# Side-chain substitutions in a minibinder against a GyrI-like protein

A protein surface that mixes charged and nonpolar groups poses a chemical problem: a binder must cover the nonpolar parts while replacing the water it strips from the polar ones. This site, on a GyrI-like domain-containing protein from Bacilli, presented such a mixture across helices and neighbouring loops.

Target sequence: MEVRIEEKDAFNIVGVTKRVPIRFEGLNAEIIELAQSITASQHDTMNCLNDLYPHQVVNASFDFDDTRFEGKGELTHMIGFITAKDNPTDELKQLHVESGTWAVFPSTGPFPQTLQDIWGMIYAEWLPESDYIVTAGPEISFTQNNNSEIKYSEIWLPVKKK

Starting binder, 70 residues: GYRLVVYYYPGFNYEEVRKLLKNMTLEEALEYFKDKAEIEERITKSGRIYYKFSDKKGNVLFNLEEIPEQ

The two are predicted to dock like this:
């Protein structure tokens, strides 16, 4: 499993949000419904906010209930673009992310199985043996669209040294 | 004692999985899931052993680690 430690300047994520159960029963259904709810006007606005890497839509999870590791409660899921700009419309939501340290996990493989495996390995293997703890920032991922079954993805985990 | 580490994935109720596994040894859990999931043993850099359980399409169901008695 590959990992990079990166310092990132502050940024915004601008997009649509939904409060969803942590249990992830039908997680794809709730996320798919959120994605399908994005209007043409919202898409046009978000595509104007593509000034920062990865220059594409990302998924972000934040505001986890304290019972997260017991598999209970809710989190806020966001589908949006990473940008240095402010949200220009009341049709979208903005999350401000402070500057900080990130563990970045690149991967290449079939979607979504590769991302599921990397997420499992982060929490079961990497994090417990690392010098880092997870901080309060959002947990971010994206997958590049291509014409292949093999996709490039990144997971961004907000961290600080113990 | 032992405890099981579970990361929740789609299609599993975390509470029900924890309840089920609470009454099993690791060997019993591996035997129970033998024909219900694909099971992969993994060894971390520090020598910890955990198991990835997935469906036939490779979707991860949960990870399982036996934790030594404290």
């Amino acid at each position: 499993m590959e990992v990079r430690i990166e310092e990132k300047d502050a940024f915004n994520i601008v997009g649509v949000t939904k409060r969803v159960p942590i249990r992830f029963e039908g997680l794809n259904a709730e996320i798919i419904e959120l994605a399908q709810s994005i209007t043409a006007s919202q898409h046009d606005t978000m595509n104007c906010l593509n000034d920062l890497y990865p220059h594409q839509v990302v998924n972000a999870s934040f505001d986890f209930d304290d019972t997260r590791f017991e598999g209970k409660g809710e989190l806020t899921h966001m589908i949006g673009f990473i940008t240095a700009k402010d949200n220009p419309t009341d049709e979208l939501k903005q999350l401000h992310v402070e500057s900080g340290t990130w563990a970045v996990f690149p991967s290449t493989g079939p979607f979504p199985q590769t991302l599921q495996d990397i997420w499992g390995m982060i929490y079961a293997e990497w994090l417990p043996e690392s010098d880092y703890i997870v901080t309060a920032g959002p947990e971010i991922s994206f997958t590049q669209n291509n014409n292949s079954e093999i996709k490039y993805s990144e997971i961004w985990l907000p961290v600080k040294k113990k | 004692g032992y405890r099981l580490v579970v990361y929740y994935y789609p299609g599993f109720n975390y509470e029900e999985v924890r309840k089920l596994l609470k009454n099993m040894t690791l060997e019993e859990a591996l035997e129970y899931f033998k024909d219900k999931a694909e099971i992969e043993e993994r060894i971390t850099k520090s020598g910890r052993i955990y198991y990835k359980f997935s469906d036939k399409k490779g979707n991860v169901l949960f990870n399982l680690e036996e934790i030594p008695e404290q």

Nothing was tested at the bench, and all structures and binding effects were computed. Each mutant was built from and compared with the reference, the best design up to that point.

## The binder's loops and first helix

Incorporating Y9E and R42S was predicted to reduce affinity sharply. In the binder, loop residue Tyr9 had packed against the target's Gln116 and hydrogen-bonded to its Gly120 backbone, while strand residue Arg42 formed a salt bridge with target Asp117. The mutant could not be docked reliably. Losing a ring and a positive charge while adding acid to face an acidic surface may all have contributed.

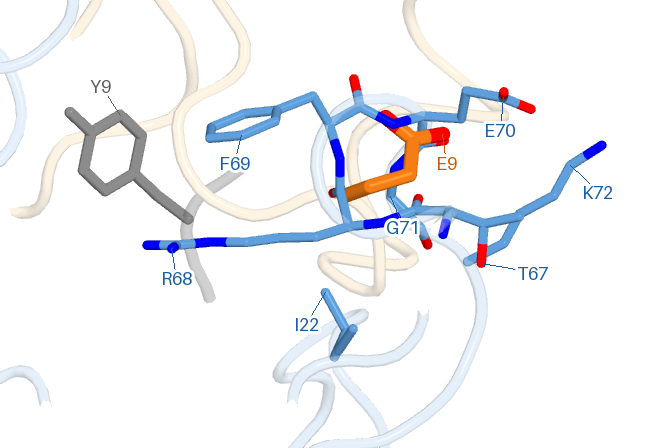
Y9E, overlaid on the earlier pose near target Arg68, Phe69 and Glu70, with the old side chain gray, the new one orange and target residues blue. Each close-up shows one of several predicted models, with close polar atoms joined by dashes; a bond that most other predictions lack is treated as absent in the text.

Carrying K57L, the binder was predicted to bind about as well as the reference. This loop position hydrogen-bonded to target Gln113 through its backbone, which leucine did equally well. Binder Gly11 gained a backbone bond to target Phe24, but the substitution was not kept.

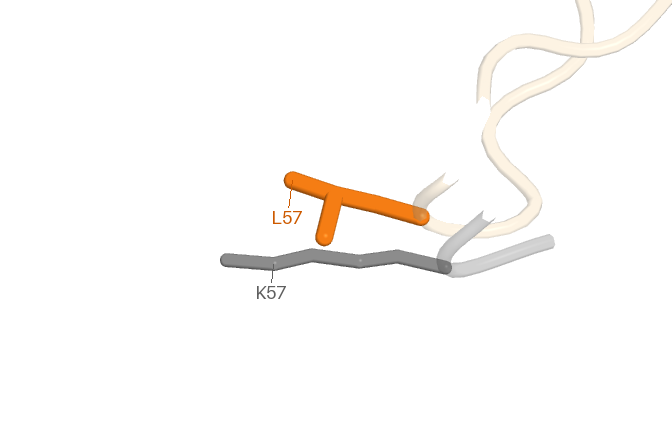
K57L, with no target residue near enough to be drawn.

Our model estimated that Y8F with E15K diminished binding. The binder's Tyr8, in a loop, had rested on target Phe24, and its Glu15, in the first helix, on target Lys72. No dependable pose emerged. Repulsion between two lysines was plausible, although the substitutions were not separated here.

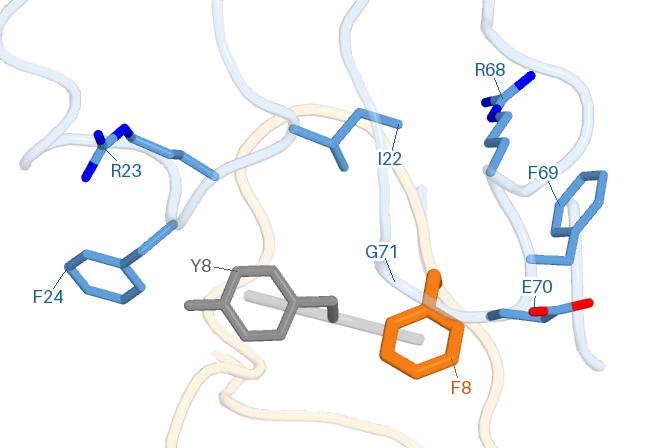
Y8F near target Phe24, Arg68 and Phe69.

Incorporating Y14F and V60L was predicted to boost affinity, and this mutant became the reference. Without its hydroxyl, the ring at binder helix position 14 moved from target Gly71 to Phe24, an aromatic partner. Binder Leu60 kept valine's backbone bond and packing with target Gln116 but no longer touched Asp117, while binder Asn63 gained contact with target Ala124. Neither substitution could be credited alone.

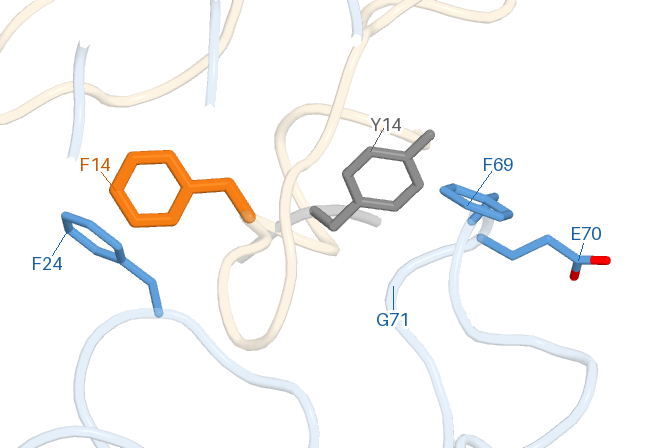
Y14F beside target Phe24, Glu70 and Gly71.

Carrying Y8F alone, the binder probably bound much like the new reference, which was retained. Binder Tyr8 had by now only grazed target Tyr123, whereas phenylalanine packed against target Arg68. The hydroxyl appeared dispensable, casting suspicion on E15K in the earlier pair, though the background differed.

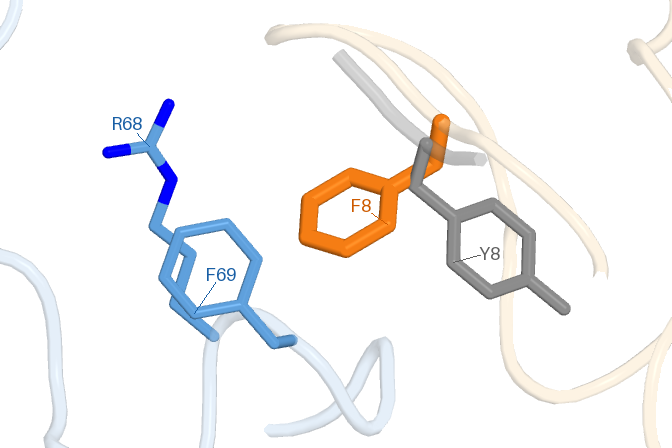
Y8F beside target Arg68 and Phe69.

Our model estimated that F14Y with L60F weakened binding. The restored tyrosine returned from target Phe24 to Gly71. Binder Phe60 held target Gln116 and also reached Gly120, while binder Arg48 lost its packing on target Glu129. The larger ring's extra contact did not yield a net gain, and either substitution could have been responsible.

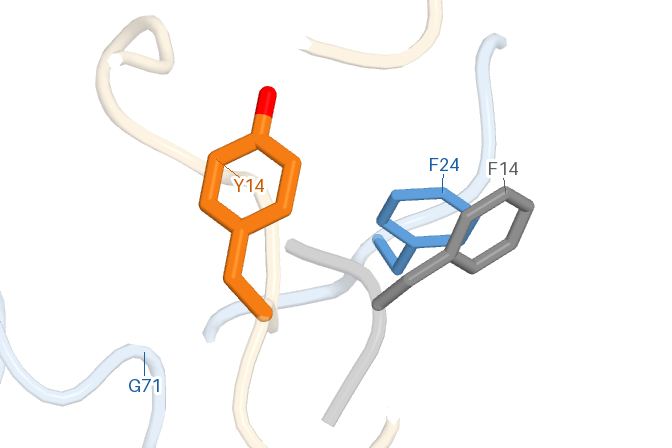
F14Y beside target Phe24 and Gly71.

## The binder's strands and flanking positions

Incorporating Y50F was predicted to reduce affinity severely. Tyr50, on the binder's third strand, had lain against target Ala124 and Glu125 and hydrogen-bonded to the latter. The mutant had no well-defined pose. Because only the hydroxyl was removed, its bond to the carboxylate was probably essential.

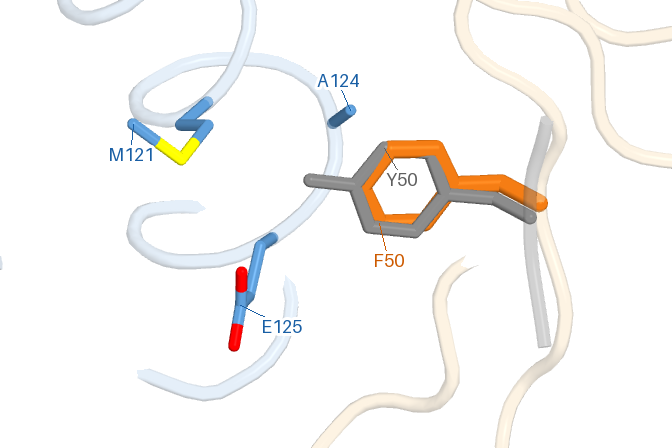
Y50F near target Met121, Ala124 and Glu125.

Carrying S46K, the binder was probably no different in affinity from the reference, which stayed in place. Loop residue Ser46 had hydrogen-bonded to target Glu129; lysine packed against that residue and bonded to its backbone. No salt bridge formed, so one polar contact seemed simply to replace another.

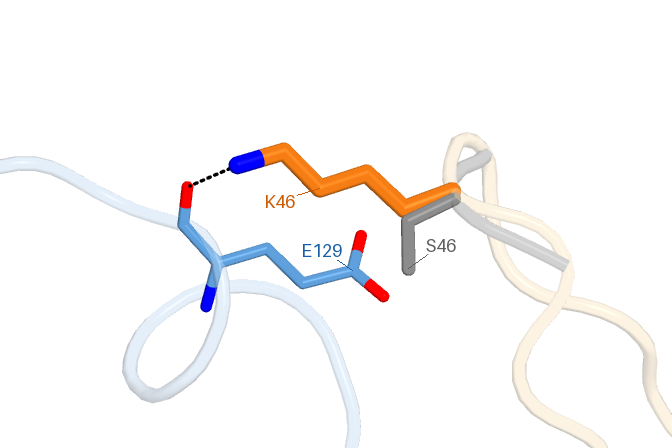
S46K beside target Glu129.

Our model estimated that E15Y left binding essentially unchanged, and it was not adopted. The tyrosine preserved contact with target Lys72 and added Gly71. Binder Tyr8 gained target Arg68 and Phe69, while binder Phe14 left target Phe24. Packing appeared to be redistributed without benefit.

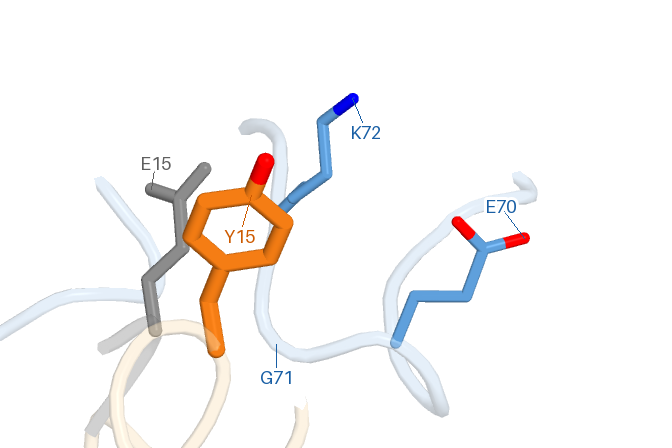
E15Y beside target Glu70, Gly71 and Lys72.

Incorporating Y50Q and N59H was predicted to lower affinity greatly, and the pose became uncertain. Binder loop residue Asn59 had hydrogen-bonded to target Gln113 and packed on Gln116. Glutamine at binder position 50 could still donate a hydrogen bond but lacked tyrosine's reach and flat face. That loss might have sufficed, leaving the histidine's effect unknown.

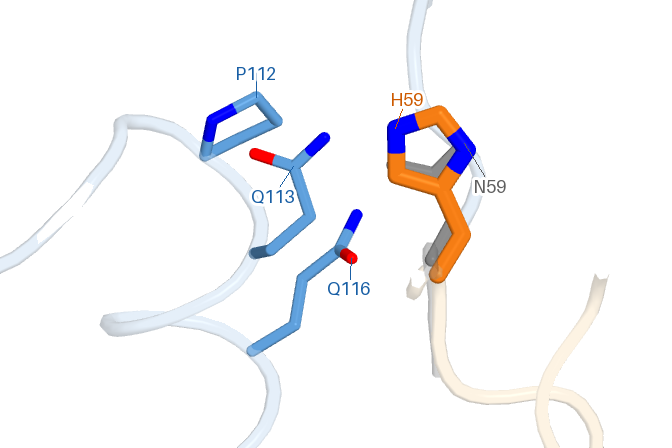
N59H near target Pro112, Gln113 and Gln116.

Carrying F14H and G58I, the binder was probably weaker than the reference. Binder His14 still met target Phe24. Binder Gly58 had brushed target Gln113 and Gln116, but isoleucine made no lasting contact, and the neighbouring Asn59 and Leu60 lost their hydrogen bonds to those glutamines. A branched residue may have distorted a loop that relied on glycine's flexibility, though the histidine could also have contributed.

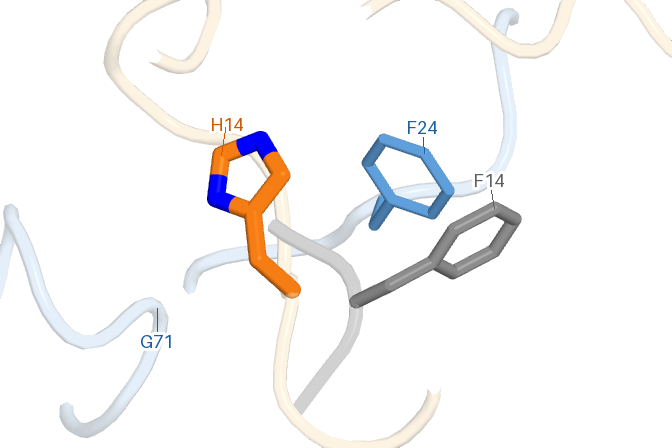
F14H beside target Phe24 and Gly71.

Our model estimated that K45V with Y50F greatly diminished binding, leaving no trustworthy pose. Binder loop residue Lys45 had only skirted target Glu125 and Glu129. Removing the hydroxyl of binder Tyr50 had already caused a comparable loss alone, so little could be learned about the valine.

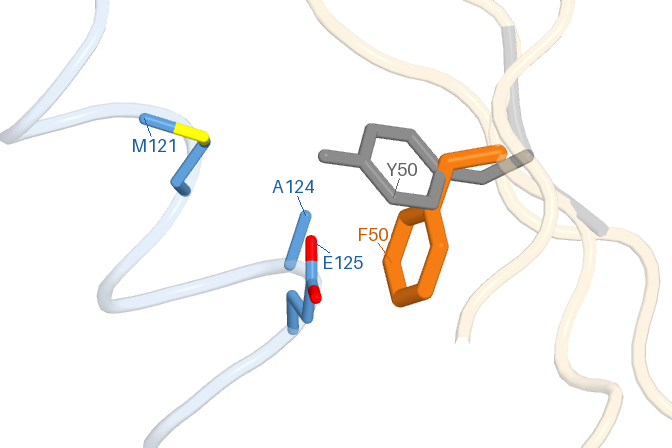
Y50F, overlaid on the earlier pose near target Met121, Ala124 and Glu125.

Incorporating Y7D and K52Q was predicted to cut affinity steeply. Binder loop residue Tyr7 had covered target Tyr123 and Ala124, and strand residue Lys52 had formed a salt bridge with target Asp117. The mutant could not be placed with confidence. Both substitutions made the binder more negative, which likely suited this acidic helix poorly.

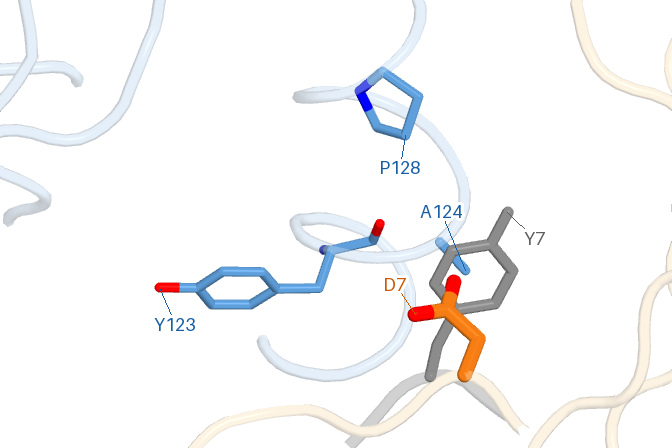
Y7D near target Tyr123, Ala124 and Pro128.

Carrying R48M, the binder was probably far weaker than the reference and had no reliable pose. Arg48, on its third strand, had hydrogen-bonded to the backbone of target Ala124 and both packed and paired with Glu129. Methionine offered a long chain but neither charge nor hydrogen-bond donors, implicating the guanidinium group.

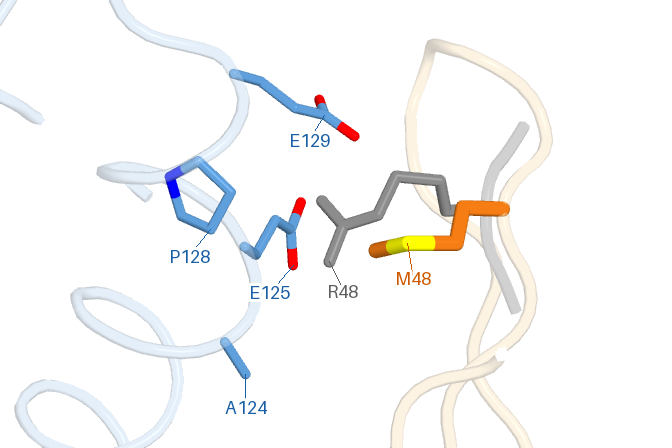
R48M, overlaid on the earlier pose near target Ala124, Glu125 and Glu129.

## Contacts around the target's helix and adjoining loops

Our model estimated that E15Q with N63H reduced binding. Binder Gln15 still touched target Lys72, but without a complementary charge. On the binder's fourth strand, His63 packed against target Gly120 and Ala124 but lost asparagine's hydrogen bond to the Gly120 backbone. Since an uncharged tyrosine had been tolerated at position 15, the lost bond was the likelier, though unproven, cause.

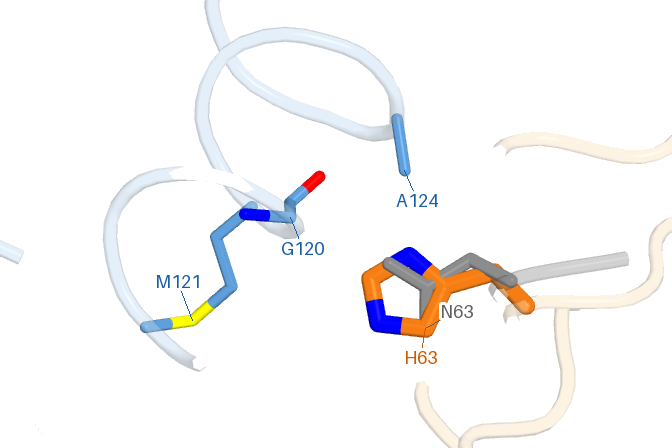
N63H beside target Gly120, Met121 and Ala124.

Incorporating Y8M was predicted to have little effect on affinity, and the reference stood. Methionine exchanged the tyrosine's glancing contact with target Tyr123 for packing on Arg68 and Phe69. As with phenylalanine, reaching this patch brought no evident advantage.

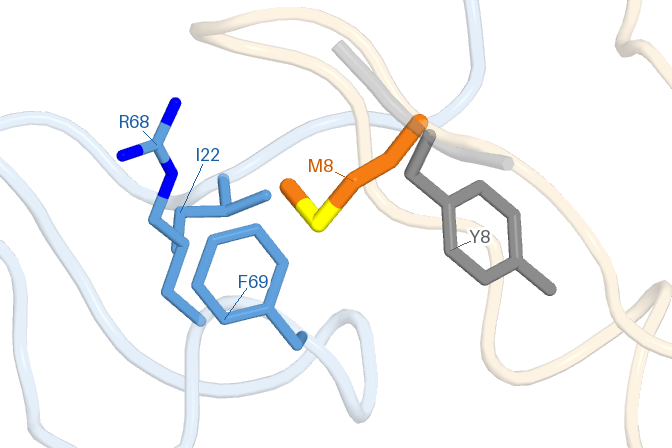
Y8M beside target Ile22, Arg68 and Phe69.

Carrying K45R and L60K, the binder was probably much weaker than the reference, and its pose was unresolved. The first substitution conserved the charge at a loop position peripheral to target Glu125 and Glu129. The second placed a charge where binder Leu60 had packed against target Gln116. The cost of desolvating that lysine was a plausible but untested explanation.

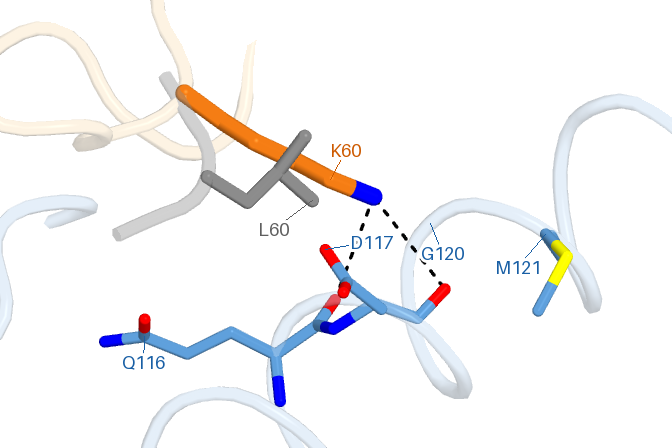
L60K near target Gln116, Asp117, Gly120 and Met121.

Our model estimated that Y7H boosted binding markedly, and this mutant became the reference. The smaller ring kept contact with target Ala124 but released Tyr123, which binder Tyr8 then engaged along with Arg68 and Phe69. Binder Phe14 left target Phe24, and binder Arg48 lost packing on Glu129 while keeping the salt bridge. Histidine may have let its neighbour settle more fully, although the contacts did not clearly account for so large a gain.

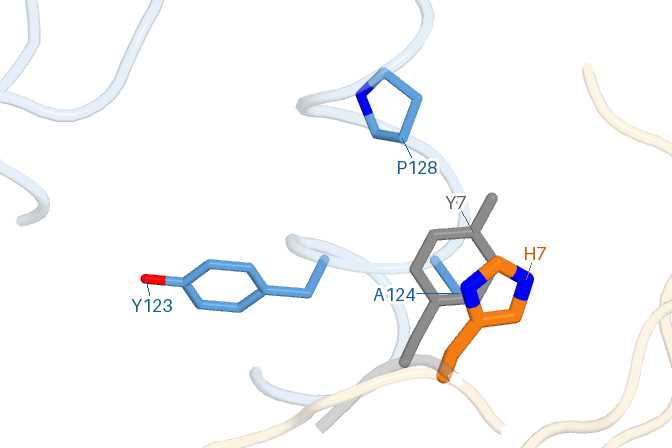
Y7H beside target Tyr123, Ala124 and Pro128.

## The interface as a whole

The best design carried Y7H, Y14F and V60L. It had a confidently modelled interface and was predicted to bind far better than the starting binder.

Final sequence: GYRLVVHYYPGFNFEEVRKLLKNMTLEEALEYFKDKAEIEERITKSGRIYYKFSDKKGNLLFNLEEIPEQ

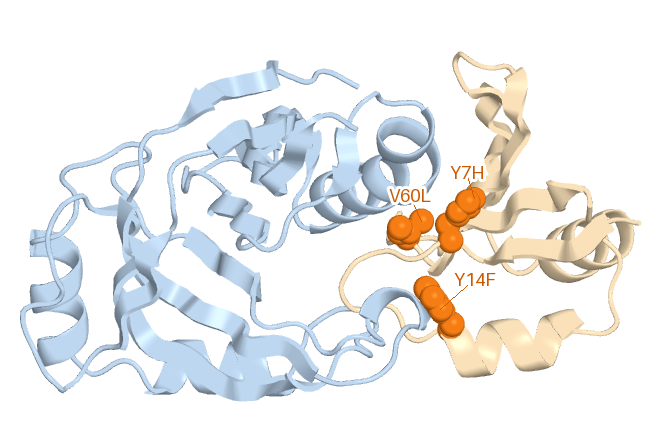
The final complex, with the target pale blue, the binder pale orange and side chains that differ from the start shown as orange spheres.

The predictions favored a binder that met the target's acidic helix with hydrogen-bond donors and positive charges. The clearest requirements were binder Tyr50, with its hydroxyl on target Glu125, and binder Arg48, bridging target Glu129 and the Ala124 backbone. Binder Arg42 and Lys52 paired with target Asp117, although each was changed only alongside another residue.

Around these anchors, the predictions favored a compact histidine at binder position 7 against target Ala124 and, as a pair, phenylalanine at 14 near target Glu70 and Gly71 with leucine at 60 on target Gln116. Binder positions 8, 15, 46 and 57 tolerated the single substitutions tried, without gain. The changes most clearly to avoid were those that removed the polar tips of Tyr50 or Arg48. On the less certain evidence of paired substitutions, the predictions also disfavored acid at binder position 7 or 9, lysine at 15 or 60, and a bulky replacement for Gly58.